# Fitting a minibinder to a Fis family regulator, edit by edit

How should a small protein cover a surface where oily side chains sit among charged ones? Burying hydrocarbon is generally favorable, but pulling a charge out of water is costly unless it finds a partner. A mostly helical site on a Fis family transcriptional regulator from Paraburkholderia posed this problem for a series of 77-residue minibinder variants. All structures and binding changes here were computed from modelled interfaces, not measured.

Target sequence: MATPRKDKQRSRSDMEARRSKTLYLPLPRAEADPIILRFRMALETVRGGHADRLTVNLLATVVLLTRFLTEAGHGLLDLAVFDDAETALGNILKEGNETDVWTIGQPVTDILTVIVNEHDRQLRETRLQAIAEASRRFDRHFAPS

Starting binder: MSLREEAKEHGFGTAGLTKKQRKKLYKSAAKSFYPDFDTSVIDDMSEDDIENSPLGILLKYFSILHYYSTDQEEFLQ

Backbone model:
């Protein structure tokens, strides 16, 4: 049921107040589910032996965002797990960019599964404001010099 | 070379995109995750809406994920 529009300025003020409160809540499940599905599909692609540049790029992105959230106080994994994942993906990305071979082996796939499971939890339990902060950190880190 | 160095060398990050390119990316990302999404909503969003509203934060997060899982050249035109 739609709320009647009374005044554009008043309506905007109400929307802004609701937007502020929503930032302290996690994503609703309906909004998180398609994201989670994309990560899980990427892992299945890896397990099937069909990883490509886009698969590796997505998983690298998830690793970094998961780590940034963990460093901000929203994670359960030891940071050494991310060190291992970043080392492995760094080598894969370098080789892939040079040779167009994007193979991810089983030990790395297992580490990536643990990280994807953690990011799944983060999306469901972590305030949206923290997701925003991690996203901004990601873009700042990769901004042109 | 670390992941972050390799990623930086190969253009990770959306900060280098123009406003027009970013809006194109936001629409593509929204459709990718929600095929029924009405992307006309994005046309009216200010930069402040993108940075500080729940929808804007979702779009930015989706765009980061989408940009690196698609052919980035389509957004640089």
């Amino acid at each position: 049921m739609a709320t009647p529009r009374k005044d554009k300025q008043r309506s905007r003020s109400d929307m802004e107040a609701r937007r502020s409160k929503t930032l302290y809540l996690p994503l609703p499940r309906a909004e998180a589910d398609p994201i989670i599905l994309r990560f899980r599909m990427a892992l299945e692609t890896v397990r099937g032996g069909h990883a490509d540049r886009l698969t590796v790029n997505l998983l690298a992105t998830v690793v970094l965002l998961t780590r940034f959230l963990t460093e901000a106080g929203h994670g359960l994994l030891d940071l050494a797990v991310f060190d291992d994942a970043e080392t492995a993906l760094g080598n894969i990305l370098k080789e892939g960019n040079e040779t167009d071979v994007w193979t991810i082996g089983q030990p790395v796939t297992d580490i990536l599964t643990v990280i994807v499971n953690e990011h799944d939890r983060q999306l469901r339990e972590t305030r949206l404001q923290a997701i925003a902060e991690a996203s901004r950190r990601f873009d700042r880190h990769f901004a042109p010099s | 070379m670390s992941l972050r160095e390799e990623a930086k060398e190969h253009g990770f990050g959306t900060a280098g995109l123009t406003k027009k390119q970013r809006k194109k990316l936001y629409k593509s990302a929204a459709k990718s995750f929600y095929p029924d999404f009405d992307t006309s909503v994005i046309d009216d969003m200010s930069e402040d809406d993108i940075e500080n509203s729940p929808l804007g934060i979702l779009l930015k997060y989706f765009s980061i994920l989408h940009y690196y899982s698609t052919d980035q050249e389509e957004f640089l035109q």

Each round edited the template, meaning the best-ranked binder up to that point.

## Round 1: p.Glu6Tyr

Glu6, in the binder's first helix, lay against target Leu93 and Lys94. With tyrosine there, predicted binding was improved, and the variant became the template. Tyr6 kept the Leu93 contact and hydrogen-bonded to target Asn97. A ring tipped with a hydroxyl probably suited this partly oily, partly polar patch, although neighboring contacts shifted too.

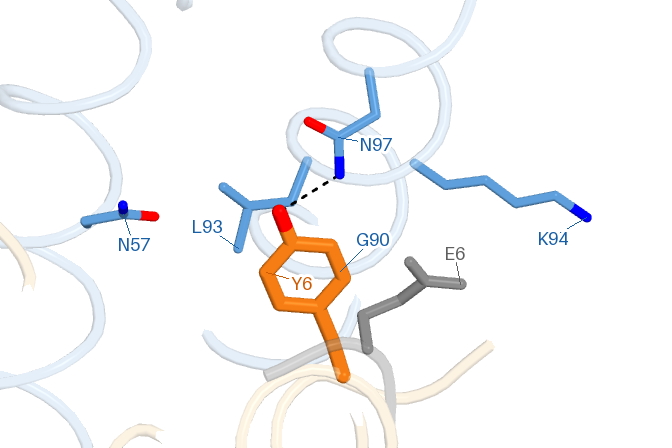
The p.Glu6Tyr edit near target Leu93, Lys94 and Asn97, with the old side chain gray, the new one orange and target residues blue. Each close-up shows one of several predicted models, with close polar atoms joined by dashes; only those that persist from model to model count as bonds in the text.

## Round 2: p.Arg4Pro/p.Tyr6Ile

Binder Arg4 formed salt bridges with target Glu71 and Glu86 and touched Phe142, despite like charges nearby on Arg67 and Arg137. Binder Tyr6 engaged target Leu93 and Asn97. The double edit ranked far worse and was dropped.

Pro4 met target Leu64 and His141 but made no salt bridges, while Ile6 reached only target Gly90. Lost polar pairing could explain the fall, as could proline's tendency to disturb helices. Neither edit was tested alone.

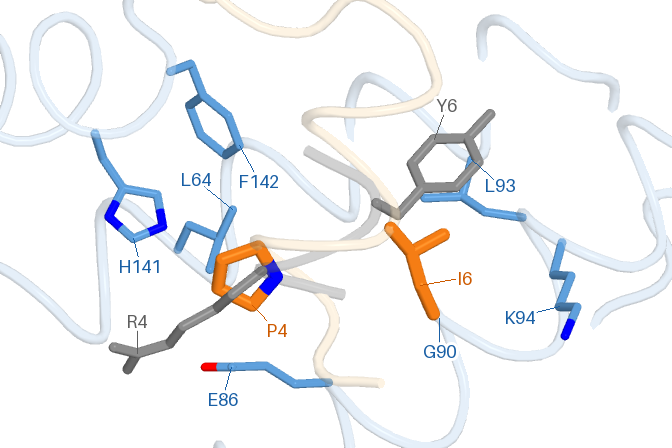
The p.Arg4Pro/p.Tyr6Ile edits with target Leu64, Glu86, Gly90, Leu93 and His141.

## Round 3: p.Tyr34Phe

From a binder loop, Tyr34 touched target Pro34 and hydrogen-bonded to the backbone of target Glu31. Removing its hydroxyl left predicted binding unchanged, and the template kept tyrosine. Phenylalanine rested against both target residues, suggesting that the ring sufficed without the hydrogen bond.

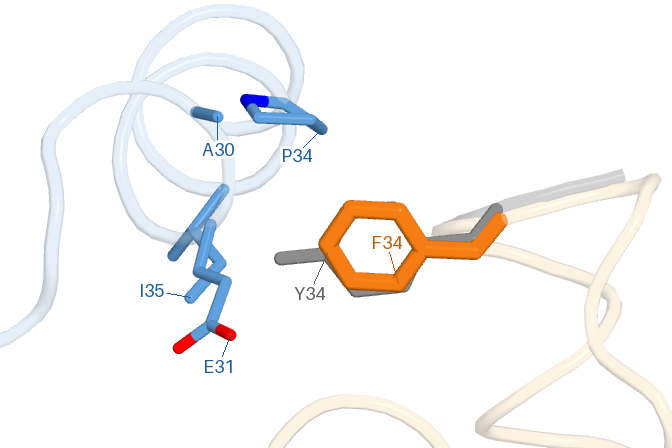
The p.Tyr34Phe edit beside target Glu31 and Pro34.

## Round 4: p.Phe12Met

Binder Phe12, in the loop after the first helix, contacted target Asn57 and Phe138 and shared a backbone hydrogen bond with Phe142. Methionine was predicted to be harmless but was not adopted. It lost Asn57 while preserving the other interactions, so a flexible hydrophobic chain could apparently stand in for the ring.

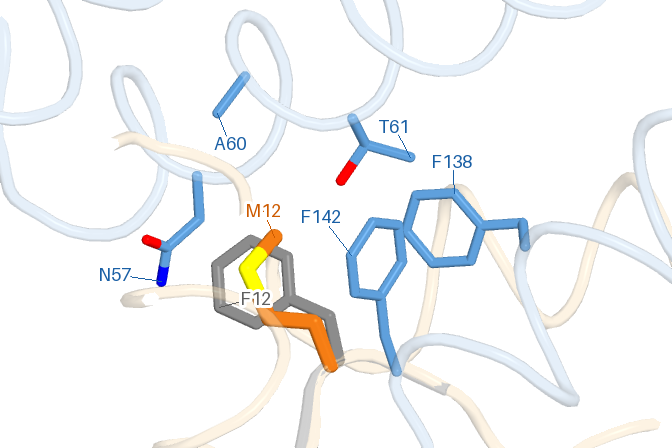
The p.Phe12Met edit among target Asn57, Phe138 and Phe142.

## Round 5: p.Ser69Met

At the end of the binder's fifth helix, Ser69 only grazed target Leu54 and Leu58. The methionine variant ranked about the same, so serine stayed. Met69 leaned on target Arg38 and Leu58, but the cost of ordering a long side chain may have offset the added contact.

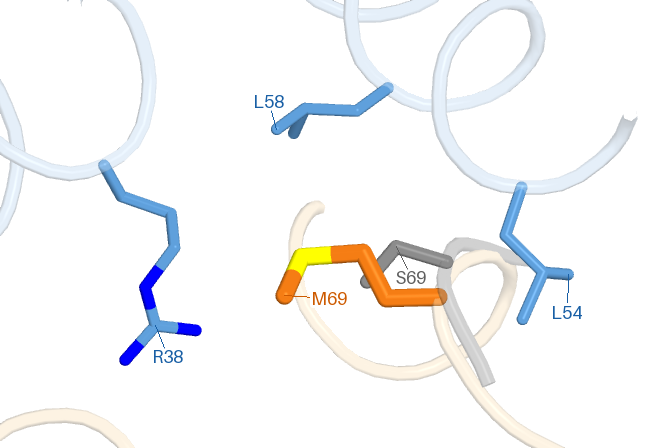
The p.Ser69Met edit with target Arg38, Leu54 and Leu58.

## Round 6: p.Phe12Ser

This edit put a small polar residue where binder Phe12 met target Asn57, Phe138 and the Phe142 backbone. Predicted binding was reduced, and phenylalanine remained. Ser12 touched target Pro144 instead, and binder Arg4 and Lys8 also lost interactions. Given that methionine was tolerated, the position seemed to need hydrophobic bulk more than aromaticity.

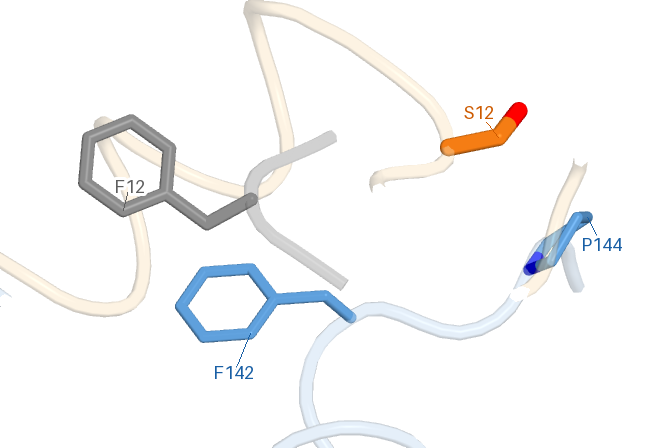
The p.Phe12Ser edit near target Phe142 and Pro144, with the old binder superimposed on the new pose.

## Round 7: p.Phe62Ile

Phe62, midway along the binder's fifth helix, rested on target Ile35. Isoleucine was predicted to be helpful and entered the template. It touched the same partner, while elsewhere binder Asp49 gained a salt bridge to target Arg19, and binder Pro54 and Leu58 reached target Leu128 and Glu31, respectively. The smaller side chain may have let the helix settle more comfortably.

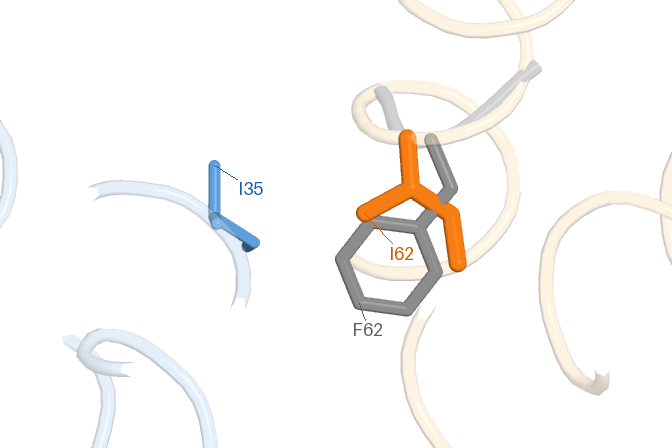
The p.Phe62Ile edit next to target Ile35.

## Round 8: p.Ala15Lys/p.Lys60Arg

The binder's loop residue Ala15 touched target Asp139, and its fifth-helix Lys60 touched target Ser135. Predicted binding was unchanged by the pair, which was set aside. Lys15 added contact with target Arg140, while Arg60 reached target Arg136 and formed a salt bridge with Asp139. Approaching those target arginines with positive charges may have cancelled the bridge's benefit.

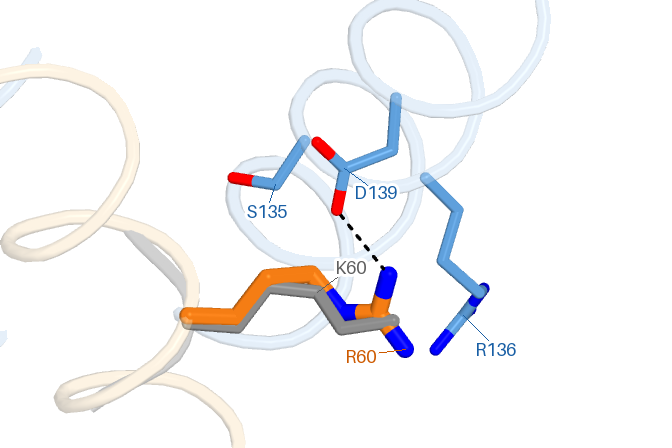
The p.Lys60Arg edit with target Ser135, Arg136 and Asp139.

## Round 9: p.Ser53Thr/p.Tyr68Asn

Binder Ser53, just before the fifth helix, contacted target Arg19. Near that helix's far end, Tyr68 lay against target Asn57 and hydrogen-bonded to it through its own backbone. Together the edits ranked better, and both were carried forward.

Thr53 still met Arg19, whereas Asn68 made only glancing contact with the target. Binder Thr14 gained contact with target Asp139, but the salt bridges to target Glu71 and from binder Asp49 disappeared. These contacts did not explain the improvement, and neither edit could be credited separately.

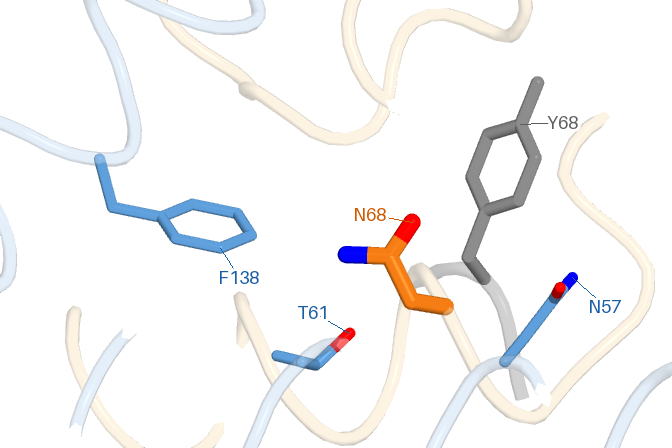
The p.Tyr68Asn edit near target Asn57, Thr61 and Phe138.

## Round 10: p.Gly13Ser/p.Ala15Gly

In the binder's loop, Gly13 and Ala15 made backbone hydrogen bonds with target Phe142 and Asp139, respectively, and Ala15 also touched target Arg140. The edits were predicted to be harmless, and the template stood. Gly15 nearly lost touch with the target, but Ser13 hydrogen-bonded to the Asp139 backbone, perhaps trading one attachment for another.

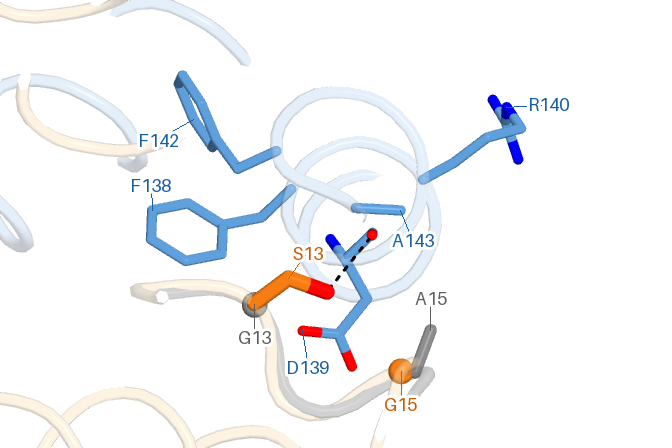
The p.Gly13Ser/p.Ala15Gly edits alongside target Asp139, Arg140 and Phe142.

## Round 11: p.Leu65Phe

Leu65 of the binder's fifth helix sat against target Leu58. Phenylalanine ranked no differently and was not retained. Its ring additionally reached target Phe39, Thr61, Val62 and Leu65, but binder Tyr61 lost its own contact with target Leu65. The neighboring rings may have competed for the same space.

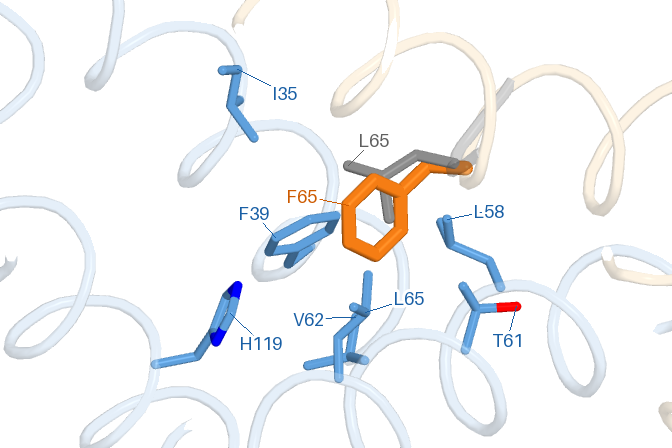
The p.Leu65Phe edit among target Phe39, Leu58, Thr61, Val62 and Leu65.

## Round 12: p.Phe33Trp

Phe33, in the binder's second helix, covered target Ile35 and Arg38. Enlarging it to tryptophan left predicted binding unchanged, so the template was kept. Trp33 had the same partners, which suggested that phenylalanine already covered the useful surface.

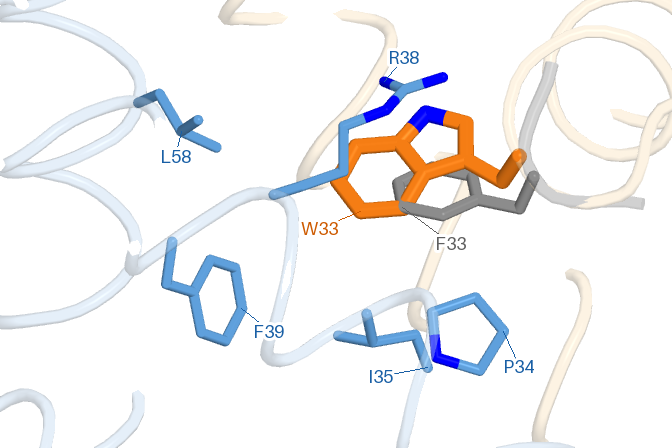
The p.Phe33Trp edit beside target Ile35 and Arg38.

## Round 13: p.Pro54Gln

Pro54 began the binder's fifth helix, touching target Leu23 and Leu128. Glutamine was predicted to be harmless, though it was not carried forward. It kept Leu128, exchanged Leu23 for target Thr22 and Pro28, and hydrogen-bonded to target Glu31. That bond may only have repaid the cost of taking polar groups out of water.

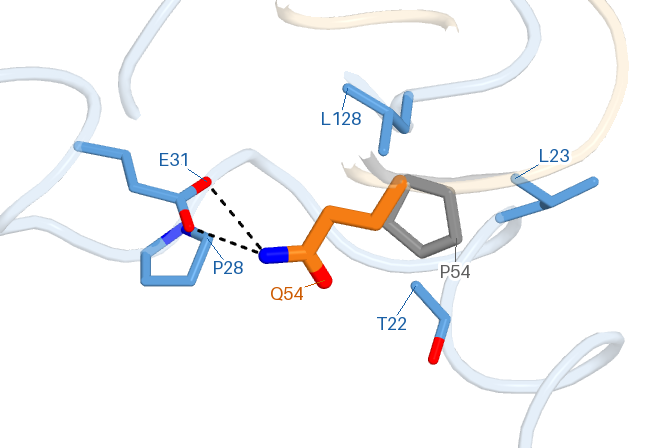
The p.Pro54Gln edit with target Thr22, Leu23, Pro28, Glu31 and Leu128.

## Round 14: p.Thr53Glu

The binder's loop residue Thr53 lay alongside target Arg19. Glutamate ranked about level with it, and threonine stayed. Glu53 did form a salt bridge with Arg19, but such pairs often yield little when water competes for both charges, as it may have here.

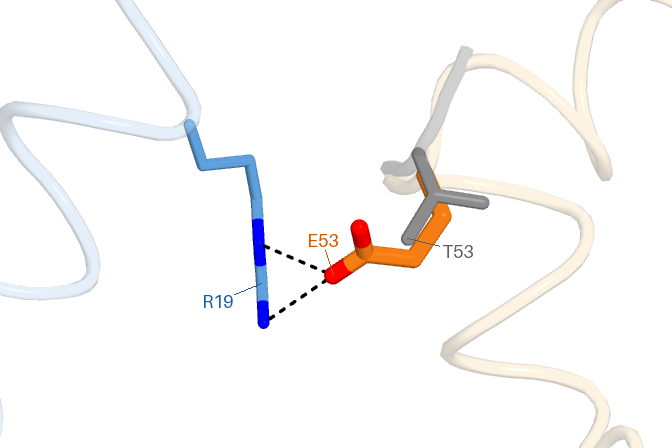
The p.Thr53Glu edit next to target Arg19.

## Round 15: p.Glu51Asp

Glu51, in the binder's fourth helix, formed a salt bridge with target Arg136. Predicted binding was unchanged with the shorter aspartate, and the template retained glutamate. Asp51 scarcely reached the arginine, implying that this bridge had contributed little.

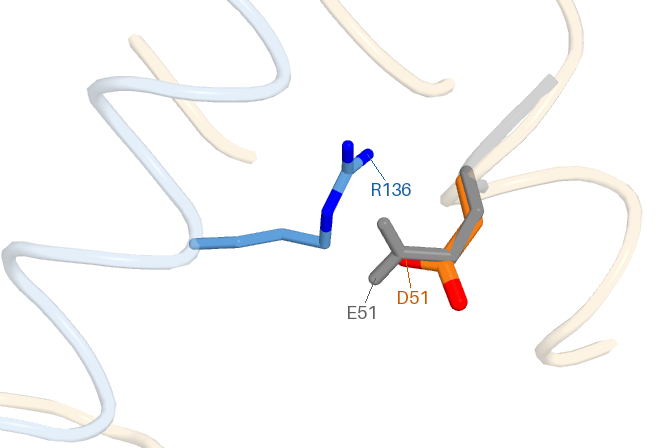
The p.Glu51Asp edit near target Arg136.

## Round 16: p.Ala7Arg/p.Thr70Ile

Ala7 in the binder's first helix touched target Phe142, while Thr70, in a binder loop, merely brushed target Leu54. The combination was predicted to be harmful and was discarded.

Both new residues kept those contacts, but binder Arg4 and Phe12 lost interactions with Phe142, and binder Thr14 lost some contact with target Asp139. A bulky Arg7 may have crowded this region, although a contribution from Ile70 could not be excluded.

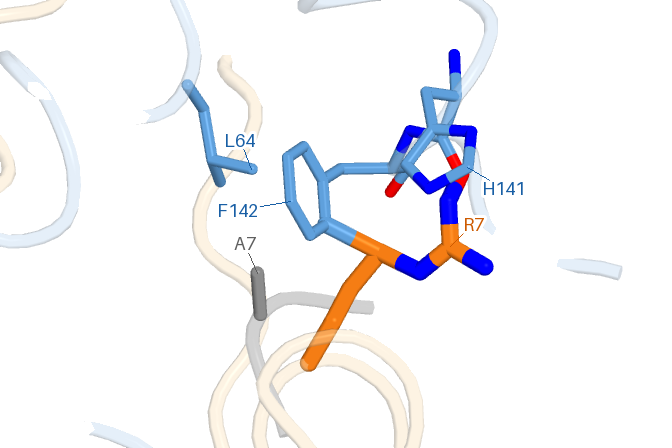
The p.Ala7Arg edit with target Leu64, His141 and Phe142.

## The design with p.Glu6Tyr/p.Ser53Thr/p.Phe62Ile/p.Tyr68Asn

The template from round 9 was the best overall. It ranked far better than the starting binder, and its interface was predicted with confidence.

Final sequence: MSLREYAKEHGFGTAGLTKKQRKKLYKSAAKSFYPDFDTSVIDDMSEDDIENTPLGILLKYISILHYNSTDQEEFLQ

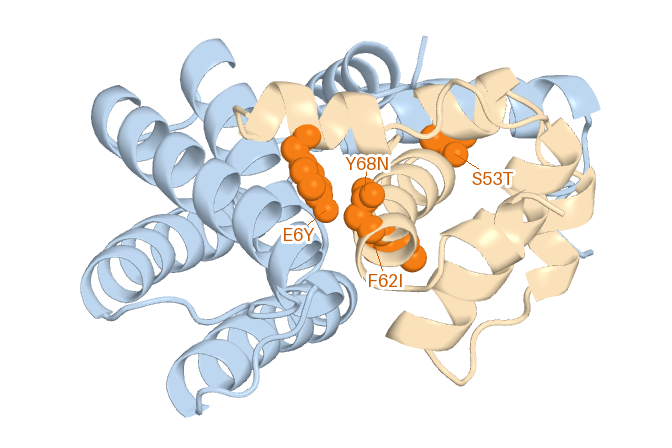
The whole final complex, with the target pale blue, the binder pale orange and side chains that differ from the start as orange spheres.

## What this target wanted from a binder

The predictions favored a hydrophobic face on the binder's fifth helix. Ile57, Tyr61, Ile62, Ile64 and Leu65 covered a target surface including Ile35, Leu58, Ile131 and Phe138, with binder Tyr61 hydrogen-bonding to target His119. Isoleucine outranked phenylalanine at binder position 62, and larger rings at 33 or 65 added nothing. Positions 57, 61 and 64 were never varied, so their importance rested on modelled contacts alone.

Near the binder's N terminus, the predictions favored tyrosine at 6, facing target Leu93 and Asn97, and a sizeable hydrophobic residue at 12, against target Phe138. Further along, binder Thr53 and Asn68 were favored as a pair.

The choices to avoid, by these predictions, were serine at 12, proline at 4 combined with isoleucine at 6, and arginine at 7 combined with isoleucine at 70. Variants with new salt bridges from binder positions 53 or 60 ranked no better, so extra contacts alone were a poor guide to predicted binding.